We start with a minibinder of 64 residues, modelled against a DUF1269 domain-containing protein from Caulobacteraceae. It lays three strands against the target, one of them running alongside a strand of the target's own. Every structure and every binding outcome here is computed, and none is measured.

Here is the target: MDFGSKTWTQSMTNDWQEEAFAKYVEQQKRLDALQRQRLAERGEVLIELVGSDDDGAPSDPQFQAELSPMADTLGANGVSYSQTMMTFDAADGLGHSLPEFTVLLKTLGAPAIAAVAGVAGTWVGGRLGRKVRLKIGDLEAEGRSIEEVQALLILATDYAAEKAAEKAAEKGEVAETSSKETEK

And here is the starting design: SKYEISIRIYKAEDGKYYVLALEYDKDDKKYFVLEVKSVDLDEDVSAEYENGKLIVYDENGEEI

Here is the predicted structure of the unmutated complex.
């Protein structure tokens, strides 16, 4: 009894689909790595207000209204930032803001850090399942409390200041940081 | 199973230590922050990550 032909056809189809998906995944990883590199080079942090399953779509007016406190706080504290925008083929043709804020760290002083951490805490506390995600160089973090977000932003500003000092020194000998990595 | 776990300790300009427990994601080539703590001490600190918890010690070895 010979079963070869059915097996060949099914195997070829599955391999082709798996190859296409694998290539898509690799492309997404490369784009993410490029984004992280650009953020680090520009001294920027990405702050994302991650919604819960119970939140509406980003186009929902109530969801949009709940993003405003972050933008208002950044603006009121003189922080340079940009917010990601999305346009789509809706009947009205309107775009909407996404919950992604790219912040220039050199403009994020101590009062601004406290204010941003407060707004992030309000976001997390407003609905079960909400999170704040931060991208800081090669680090990714989820802040679950005001204290965690504040700590991560302070670290981010110190990291950016250290990188800026290295650039400004040209070939000067900036004192090495006393940071030590502990690995197990 | 899981990726490598490591600890980083930074002394920030605000005078505090910031201690991070990190997990390296080999596939995405990035670190995920498992836990962060801040400690307001002028002396050296050390840390370990055991049983899913970040523990920070002062220079006498006492948990902070």
């Amino acid at each position: 009894m010979d079963f070869g032909s059915k097996t060949w056809t099914q195997s070829m189809t599955n391999d082709w689909q798996e190859e296409a998906f694998a290539k898509y995944v690799e492309q997404q990883k490369r784009l993410d790595a490029l984004q992280r590199q650009r953020l680090a080079e520009r001294g920027e942090v990405l702050i994302e207000l991650v919604g819960s399953d119970d939140d509406g779509a980003p186009s929902d007016p109530q969801f949009q209204a709940e993003l405003s406190p972050m933008a208002d706080t950044l603006g009121a504290n003189g922080v340079s930032y940009s917010q990601t925008m999305m346009t789509f083929d809706a009947a009205d043709g309107l775009g909407h803001s996404l919950p992604e804020f790219t912040v220039l760290l050199k403009t994020l002083g101590a009062p601004a850090i406290a204010a941003v951490a407060g707004v992030a805490g309000t976001w997390v506390g407003g609905r079960l399942g909400r999170k704040v995600r931060l991208k800081i160089g090669d680090l990714e973090a989820e802040g679950r409390s005001i204290e965690e977000v504040q700590a991560l932003l302070i670290l981010a500003t110190d990291y950016a200041a250290e990188k800026a000092a290295e650039k400004a020194a040209e070939k000067g000998e900036v004192a090495e940081t006393s940071s030590k990595e502990t690995e197990k | 199973s899981k990726y490598e776990i490591s600890i980083r300790i930074y002394k920030a300009e605000d005078g505090k230590y910031y201690v991070l427990a990190l997990e390296y994601d080999k596939d995405d080539k990035k670190y995920f922050v498992l836990e962060v703590k801040s400690v307001d001490l002028d002396e050296d600190v050390s840390a370990e990550y055991e049983n899913g918890k970040l523990i920070v010690y002062d220079e006498n070895g006492e948990e902070i």

On the binder's third strand, Tyr31 and Val33 make backbone hydrogen bonds with target Glu140, and Tyr31 also pairs with target Asp138. Binder Tyr10, Tyr18, Leu20, Val33 and Val36 cover a target helix, whose Ala151, Leu152, Ile154 and Leu155 offer a nonpolar surface. The binder's first strand reaches the target's tail. This design is our first baseline, and each round mutates whichever design is the baseline at the time.

Round one changes lysine 30 to leucine on the third strand, and predicted affinity holds about level. The lysine forms a salt bridge with target Glu140 but lies against the like-charged Arg36. Leucine gives up both the attraction and the repulsion, and rests on target Arg36 and Asp138. The two effects may cancel, and we keep Lys30.

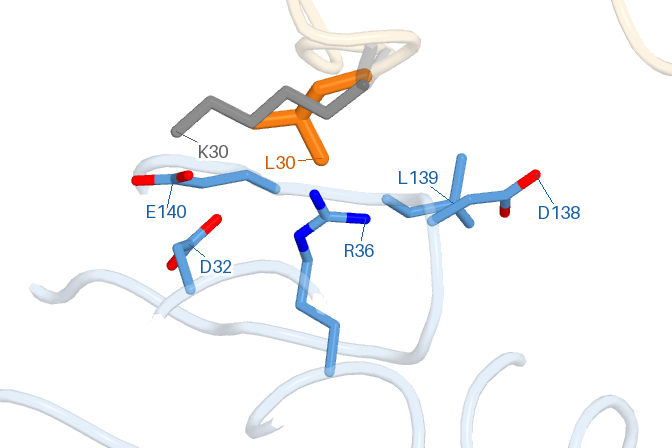
Lysine 30 to leucine, with the old side chain in gray, the new one in orange, and target residues including Arg36, Asp138 and Glu140 in blue. In every panel, a dashed line is a polar contact in that particular model; some don't hold up in repeat predictions, and the text doesn't count them.

In round two, isoleucine 7 to threonine on the first strand scores about the same as the baseline. Ile7 meets target Thr182 through a backbone hydrogen bond, while the smaller, polar threonine only grazes that residue. This link to the tail appears to matter little, and the baseline stands.

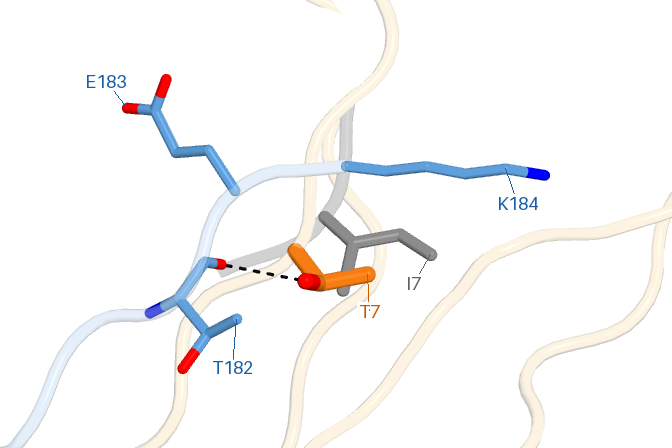
Isoleucine 7 to threonine, beside target Thr182, Glu183 and Lys184.

Round three takes valine 36 to tyrosine, and predicted affinity falls. From the third strand, the valine sits against Glu148, Ala151 and Leu152 on the target helix. With tyrosine, the binder cannot be placed reliably, so we have no new contacts to read. A large ring plausibly crowds a spot that suits a compact side chain. Val36 stays.

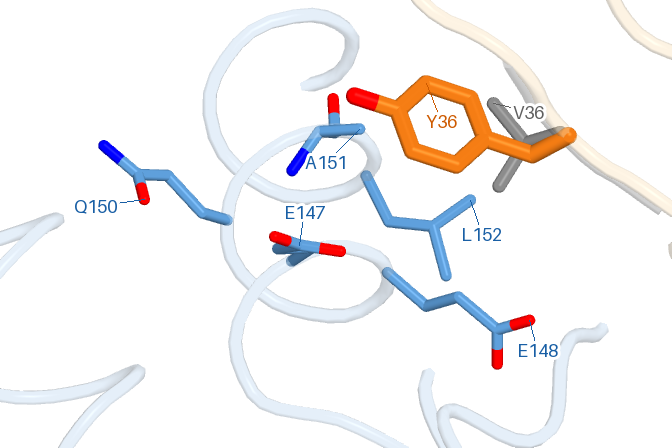
Valine 36 to tyrosine, with the variant laid onto the earlier design's pose near target Glu148, Ala151 and Leu152.

Round four, tyrosine 18 to histidine on the second strand, is predicted to be harmful. The tyrosine covers target Ala151 and Ile154, whereas the histidine variant has no dependable bound arrangement. A smaller, more polar ring is probably a poorer cover for that nonpolar patch, and we retain the tyrosine.

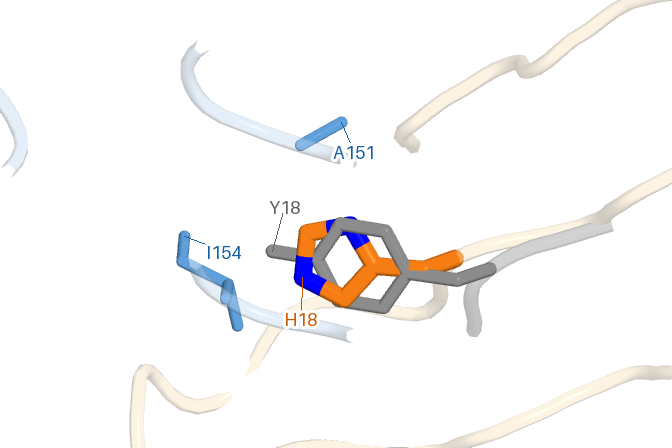
Tyrosine 18 to histidine, next to target Ala151 and Ile154.

Isoleucine 7 to arginine, in round five, is predicted to be harmless, though it brings no gain. The backbone bond to target Thr182 goes, and the arginine finds no lasting partner. Binder Leu22 also loses its contact with target Leu139. The baseline is unchanged.

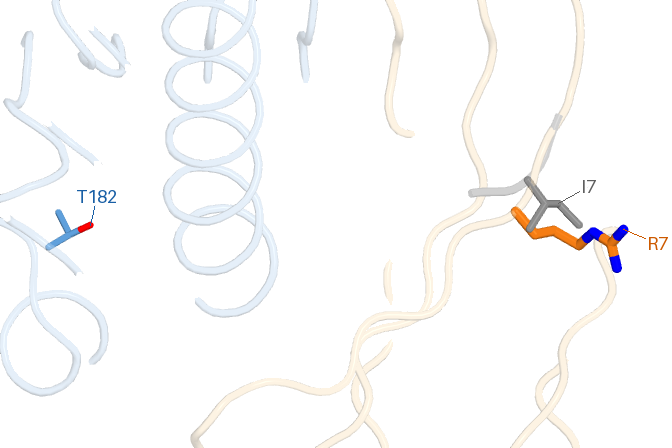
Isoleucine 7 to arginine, near target Thr182.

Round six turns valine 36 to asparagine and scores below the baseline. Where valine nestles against target Glu148, Ala151 and Leu152, asparagine leaves the binder's position uncertain. The two are of similar size, so the likely trouble is polarity: an amide is costly to bury without hydrogen-bond partners. We set it aside.

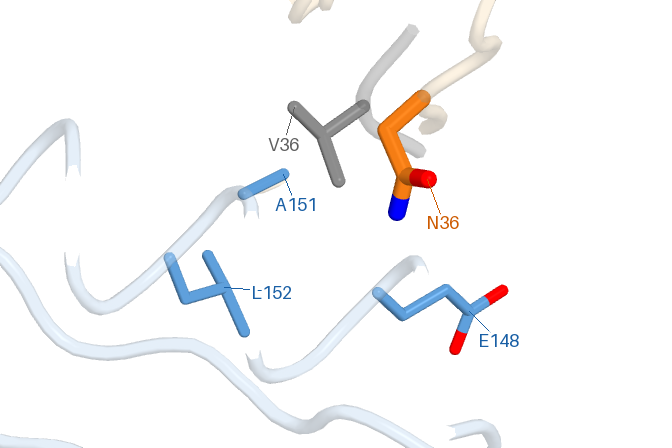
Valine 36 to asparagine, with target Glu148, Ala151 and Leu152.

With isoleucine 7 to histidine in round seven, predicted affinity hardly moves. Like arginine, histidine loses the bond to target Thr182 and makes no consistent contact. Three quite different replacements have now made little difference, which suggests that this side chain contributes little to the interface. Ile7 remains.

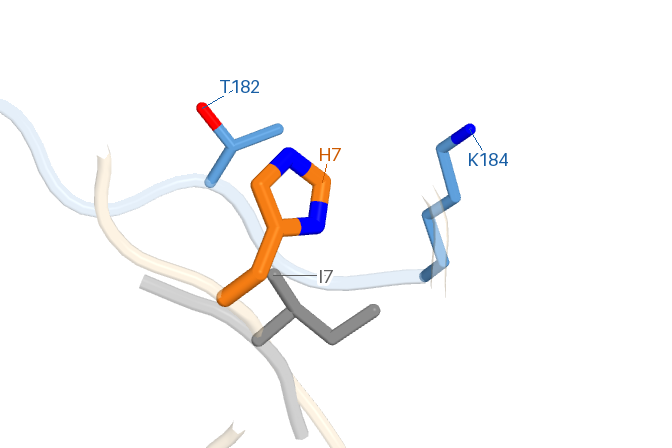
Isoleucine 7 to histidine, near target Thr182 and Lys184.

Round eight moves one place along the strand, serine 6 to tyrosine, and the variant is inferior by the score. The serine only brushes target Thr182 and Glu183, and with tyrosine no convincing complex emerges. Such faint contacts do not explain the loss. We keep the serine.

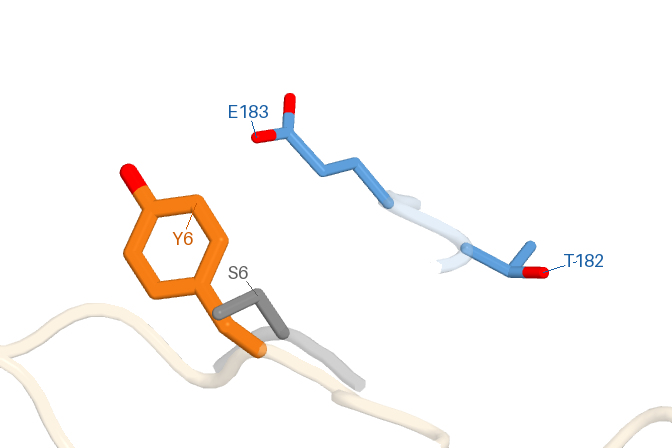
Serine 6 to tyrosine, beside target Thr182 and Glu183.

Round nine changes valine 33 to leucine on the third strand, and predicted affinity rises sharply. The valine touches target Ala141 and Leu152 and bonds through its backbone to Glu140. The leucine keeps Leu152, gives up the other two and reaches Glu148, so its contacts now lie wholly on the helix.

Elsewhere, binder Arg8 gains salt bridges with target Asp158 and Glu162, and binder Glu13 meets target Ala110. Binder Leu22, Asp28 and Phe32 lose their respective contacts with target Leu139, Arg36 and Glu140. One reading is that the longer side chain lets the whole sheet settle more favorably on the helix. The Leu33 design becomes the baseline.

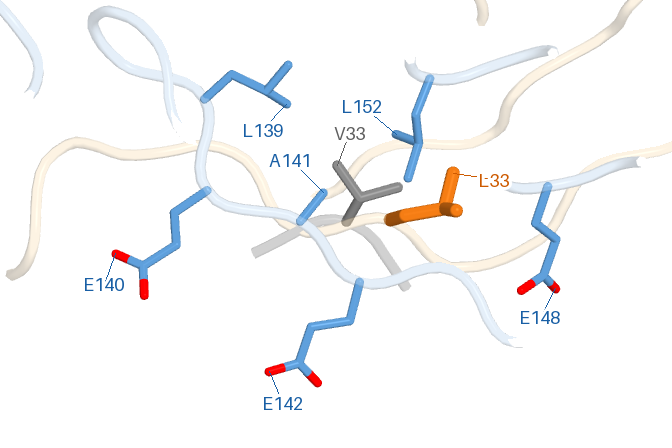
Valine 33 to leucine, among target Glu140, Ala141, Glu148 and Leu152.

In round ten, asparagine 51 to aspartate, in a binder loop, scores above that baseline. Neither residue is in sustained contact with the target, and the salt bridges from binder Arg8 to target Asp158 and Glu162 drop out. The mutation adds a negative charge, but the contacts do not account for the gain. We carry Asp51 forward with Leu33.

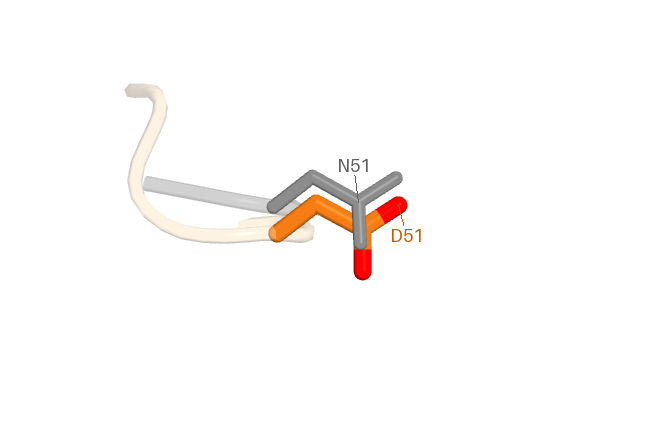
Asparagine 51 to aspartate, with no target residue close enough to be drawn.

Round eleven, alanine 12 to tryptophan on the first strand, is predicted to be helpful. Alanine's methyl group scarcely reaches target Ile154, whereas the broad indole ring lies across Ala110, Ile113 and Ile154. Burying that nonpolar patch is the likely benefit. Binder Arg8 also recovers its salt bridges and leans on target Leu155. Trp12 joins the baseline.

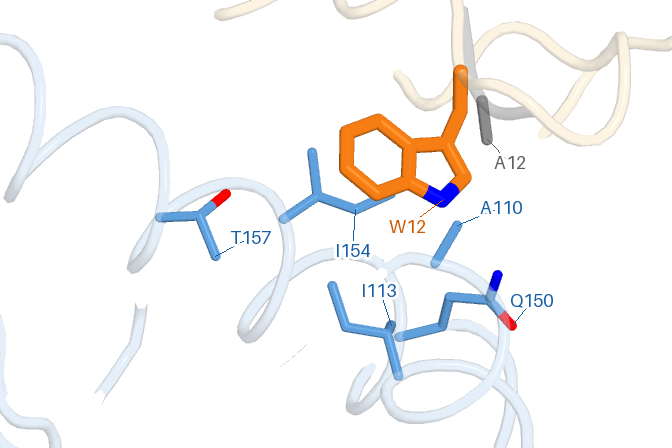
Alanine 12 to tryptophan, with target Ala110, Ile113 and Ile154.

Round twelve takes tyrosine 18 to lysine, and predicted affinity falls steeply. In the current baseline, the tyrosine lies against target Gln150, Ala151 and Ile154, and hydrogen-bonds to Gln150. Lysine still touches Gln150 and Ile154, but loses Ala151 and the hydrogen bond. Farther off, binder Tyr31 loses its backbone bond to target Glu140. A flexible, charged chain seems a poor substitute for a flat ring tipped with a hydroxyl, and Tyr18 stays.

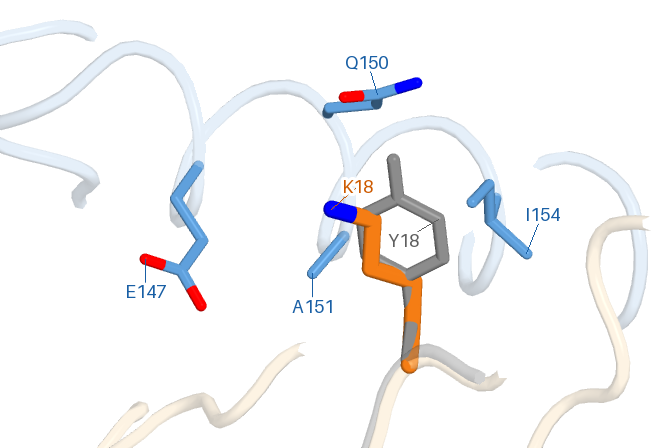
Tyrosine 18 to lysine, beside target Gln150, Ala151 and Ile154.

Tryptophan 12 to isoleucine, in round thirteen, scores far below the baseline. Isoleucine loses target Ala110 and Ile113 and only skims Ile154, much as alanine did. Contacts with target Glu147 shift too, with binder Tyr18 gaining one while Val36 loses its own and Ser38 loses a backbone hydrogen bond. Being nonpolar is apparently not enough without the reach to span the patch. We keep Trp12.

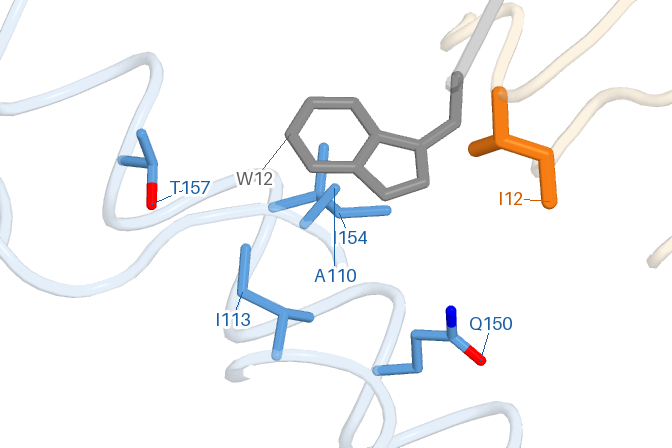
Tryptophan 12 to isoleucine, with target Ala110, Ile113 and Ile154.

In round fourteen, tyrosine 18 to aspartate is far inferior by the score. The tyrosine's hold on target Gln150, Ala151 and Ile154 gives way to a complex too uncertain to interpret. A short, charged side chain is probably ill suited to this largely nonpolar surface. Taken with histidine and lysine, it points to a need for tyrosine's broad ring and perhaps its hydroxyl. The baseline stands.

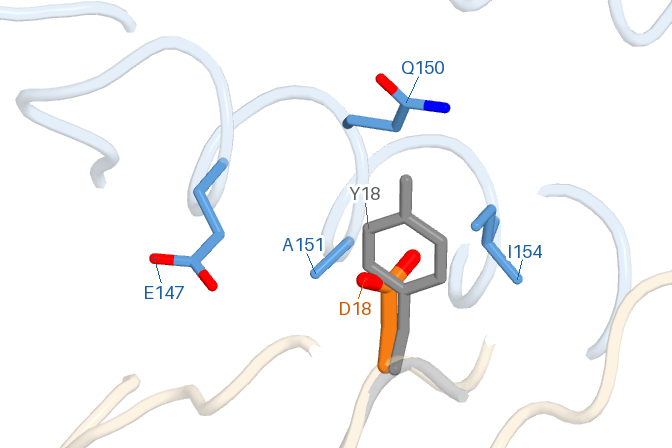
Tyrosine 18 to aspartate, with the variant laid onto the earlier design's pose near target Gln150, Ala151 and Ile154.

Round fifteen changes valine 36 to leucine, and predicted affinity falls. Both side chains touch target Glu147, Glu148 and Ala151, so the differences lie with their neighbors. Binder Ser38 loses its packing and backbone hydrogen bond with target Glu147, and binder Tyr18 no longer rests on Gln150, although binder Lys16 gains a salt bridge with Glu147. The extra bulk may nudge this region off the helix, which would also fit the result with tyrosine. Val36 is retained.

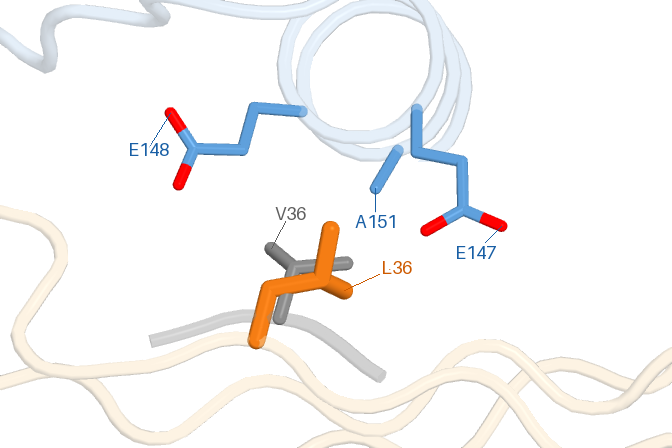
Valine 36 to leucine, against target Glu147, Glu148 and Ala151.

Round sixteen, arginine 8 to glutamine on the first strand, scores about level with the baseline. Arginine lies on target Leu155 and forms salt bridges with Asp158 and Glu162. Glutamine makes only a glancing contact with Leu155, while binder Leu20 picks up target Leu152. The salt bridges seem to add little, perhaps because water competes well for surface charges. Arg8 stays.

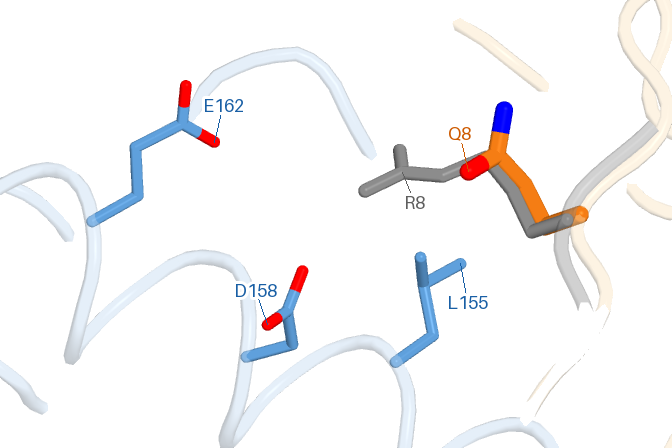
Arginine 8 to glutamine, near target Leu155, Asp158 and Glu162.

The best design overall therefore carries three mutations: valine 33 to leucine, asparagine 51 to aspartate and alanine 12 to tryptophan. It scores far above the starting design, and its interface is predicted with confidence.

Here is its sequence: SKYEISIRIYKWEDGKYYVLALEYDKDDKKYFLLEVKSVDLDEDVSAEYEDGKLIVYDENGEEI

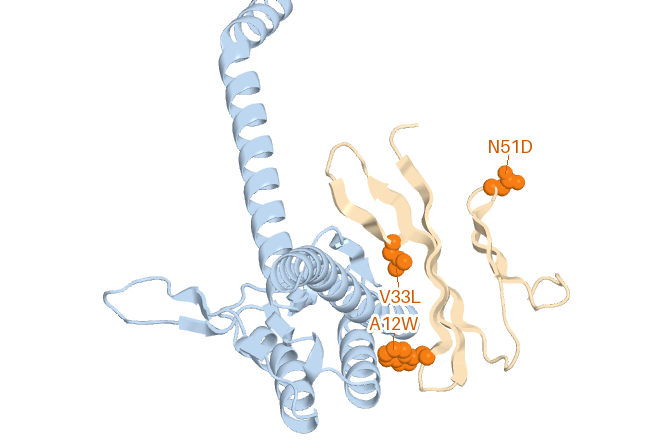
The whole final complex, with the target in pale blue, the binder in pale orange, and the side chains that differ from the start as orange spheres.

So what does this target want from a binder? The predictions favor a sheet that fits closely over the target helix from Glu147 to Asp158. On the binder, that means leucine at position 33 against target Glu148 and Leu152, and a broad tryptophan at 12 across target Ala110, Ile113 and Ile154. It also means tyrosine at 18, covering the helix and bonding to target Gln150, and a compact, nonpolar valine at 36. Aspartate is favored over asparagine at 51, for reasons the contacts leave open.

In the model, binder Tyr10, Leu20 and Leu22 surround target Leu155, and binder Tyr31 pairs its backbone with target Asp138 and Glu140, though no round tests those positions. Binder positions 7, 8 and 30 tolerate the replacements tried, even where a salt bridge is lost. What the predictions advise against is extra bulk or polarity at 36, histidine or a charged side chain at 18, a side chain too short to span the patch at 12, and tyrosine at 6.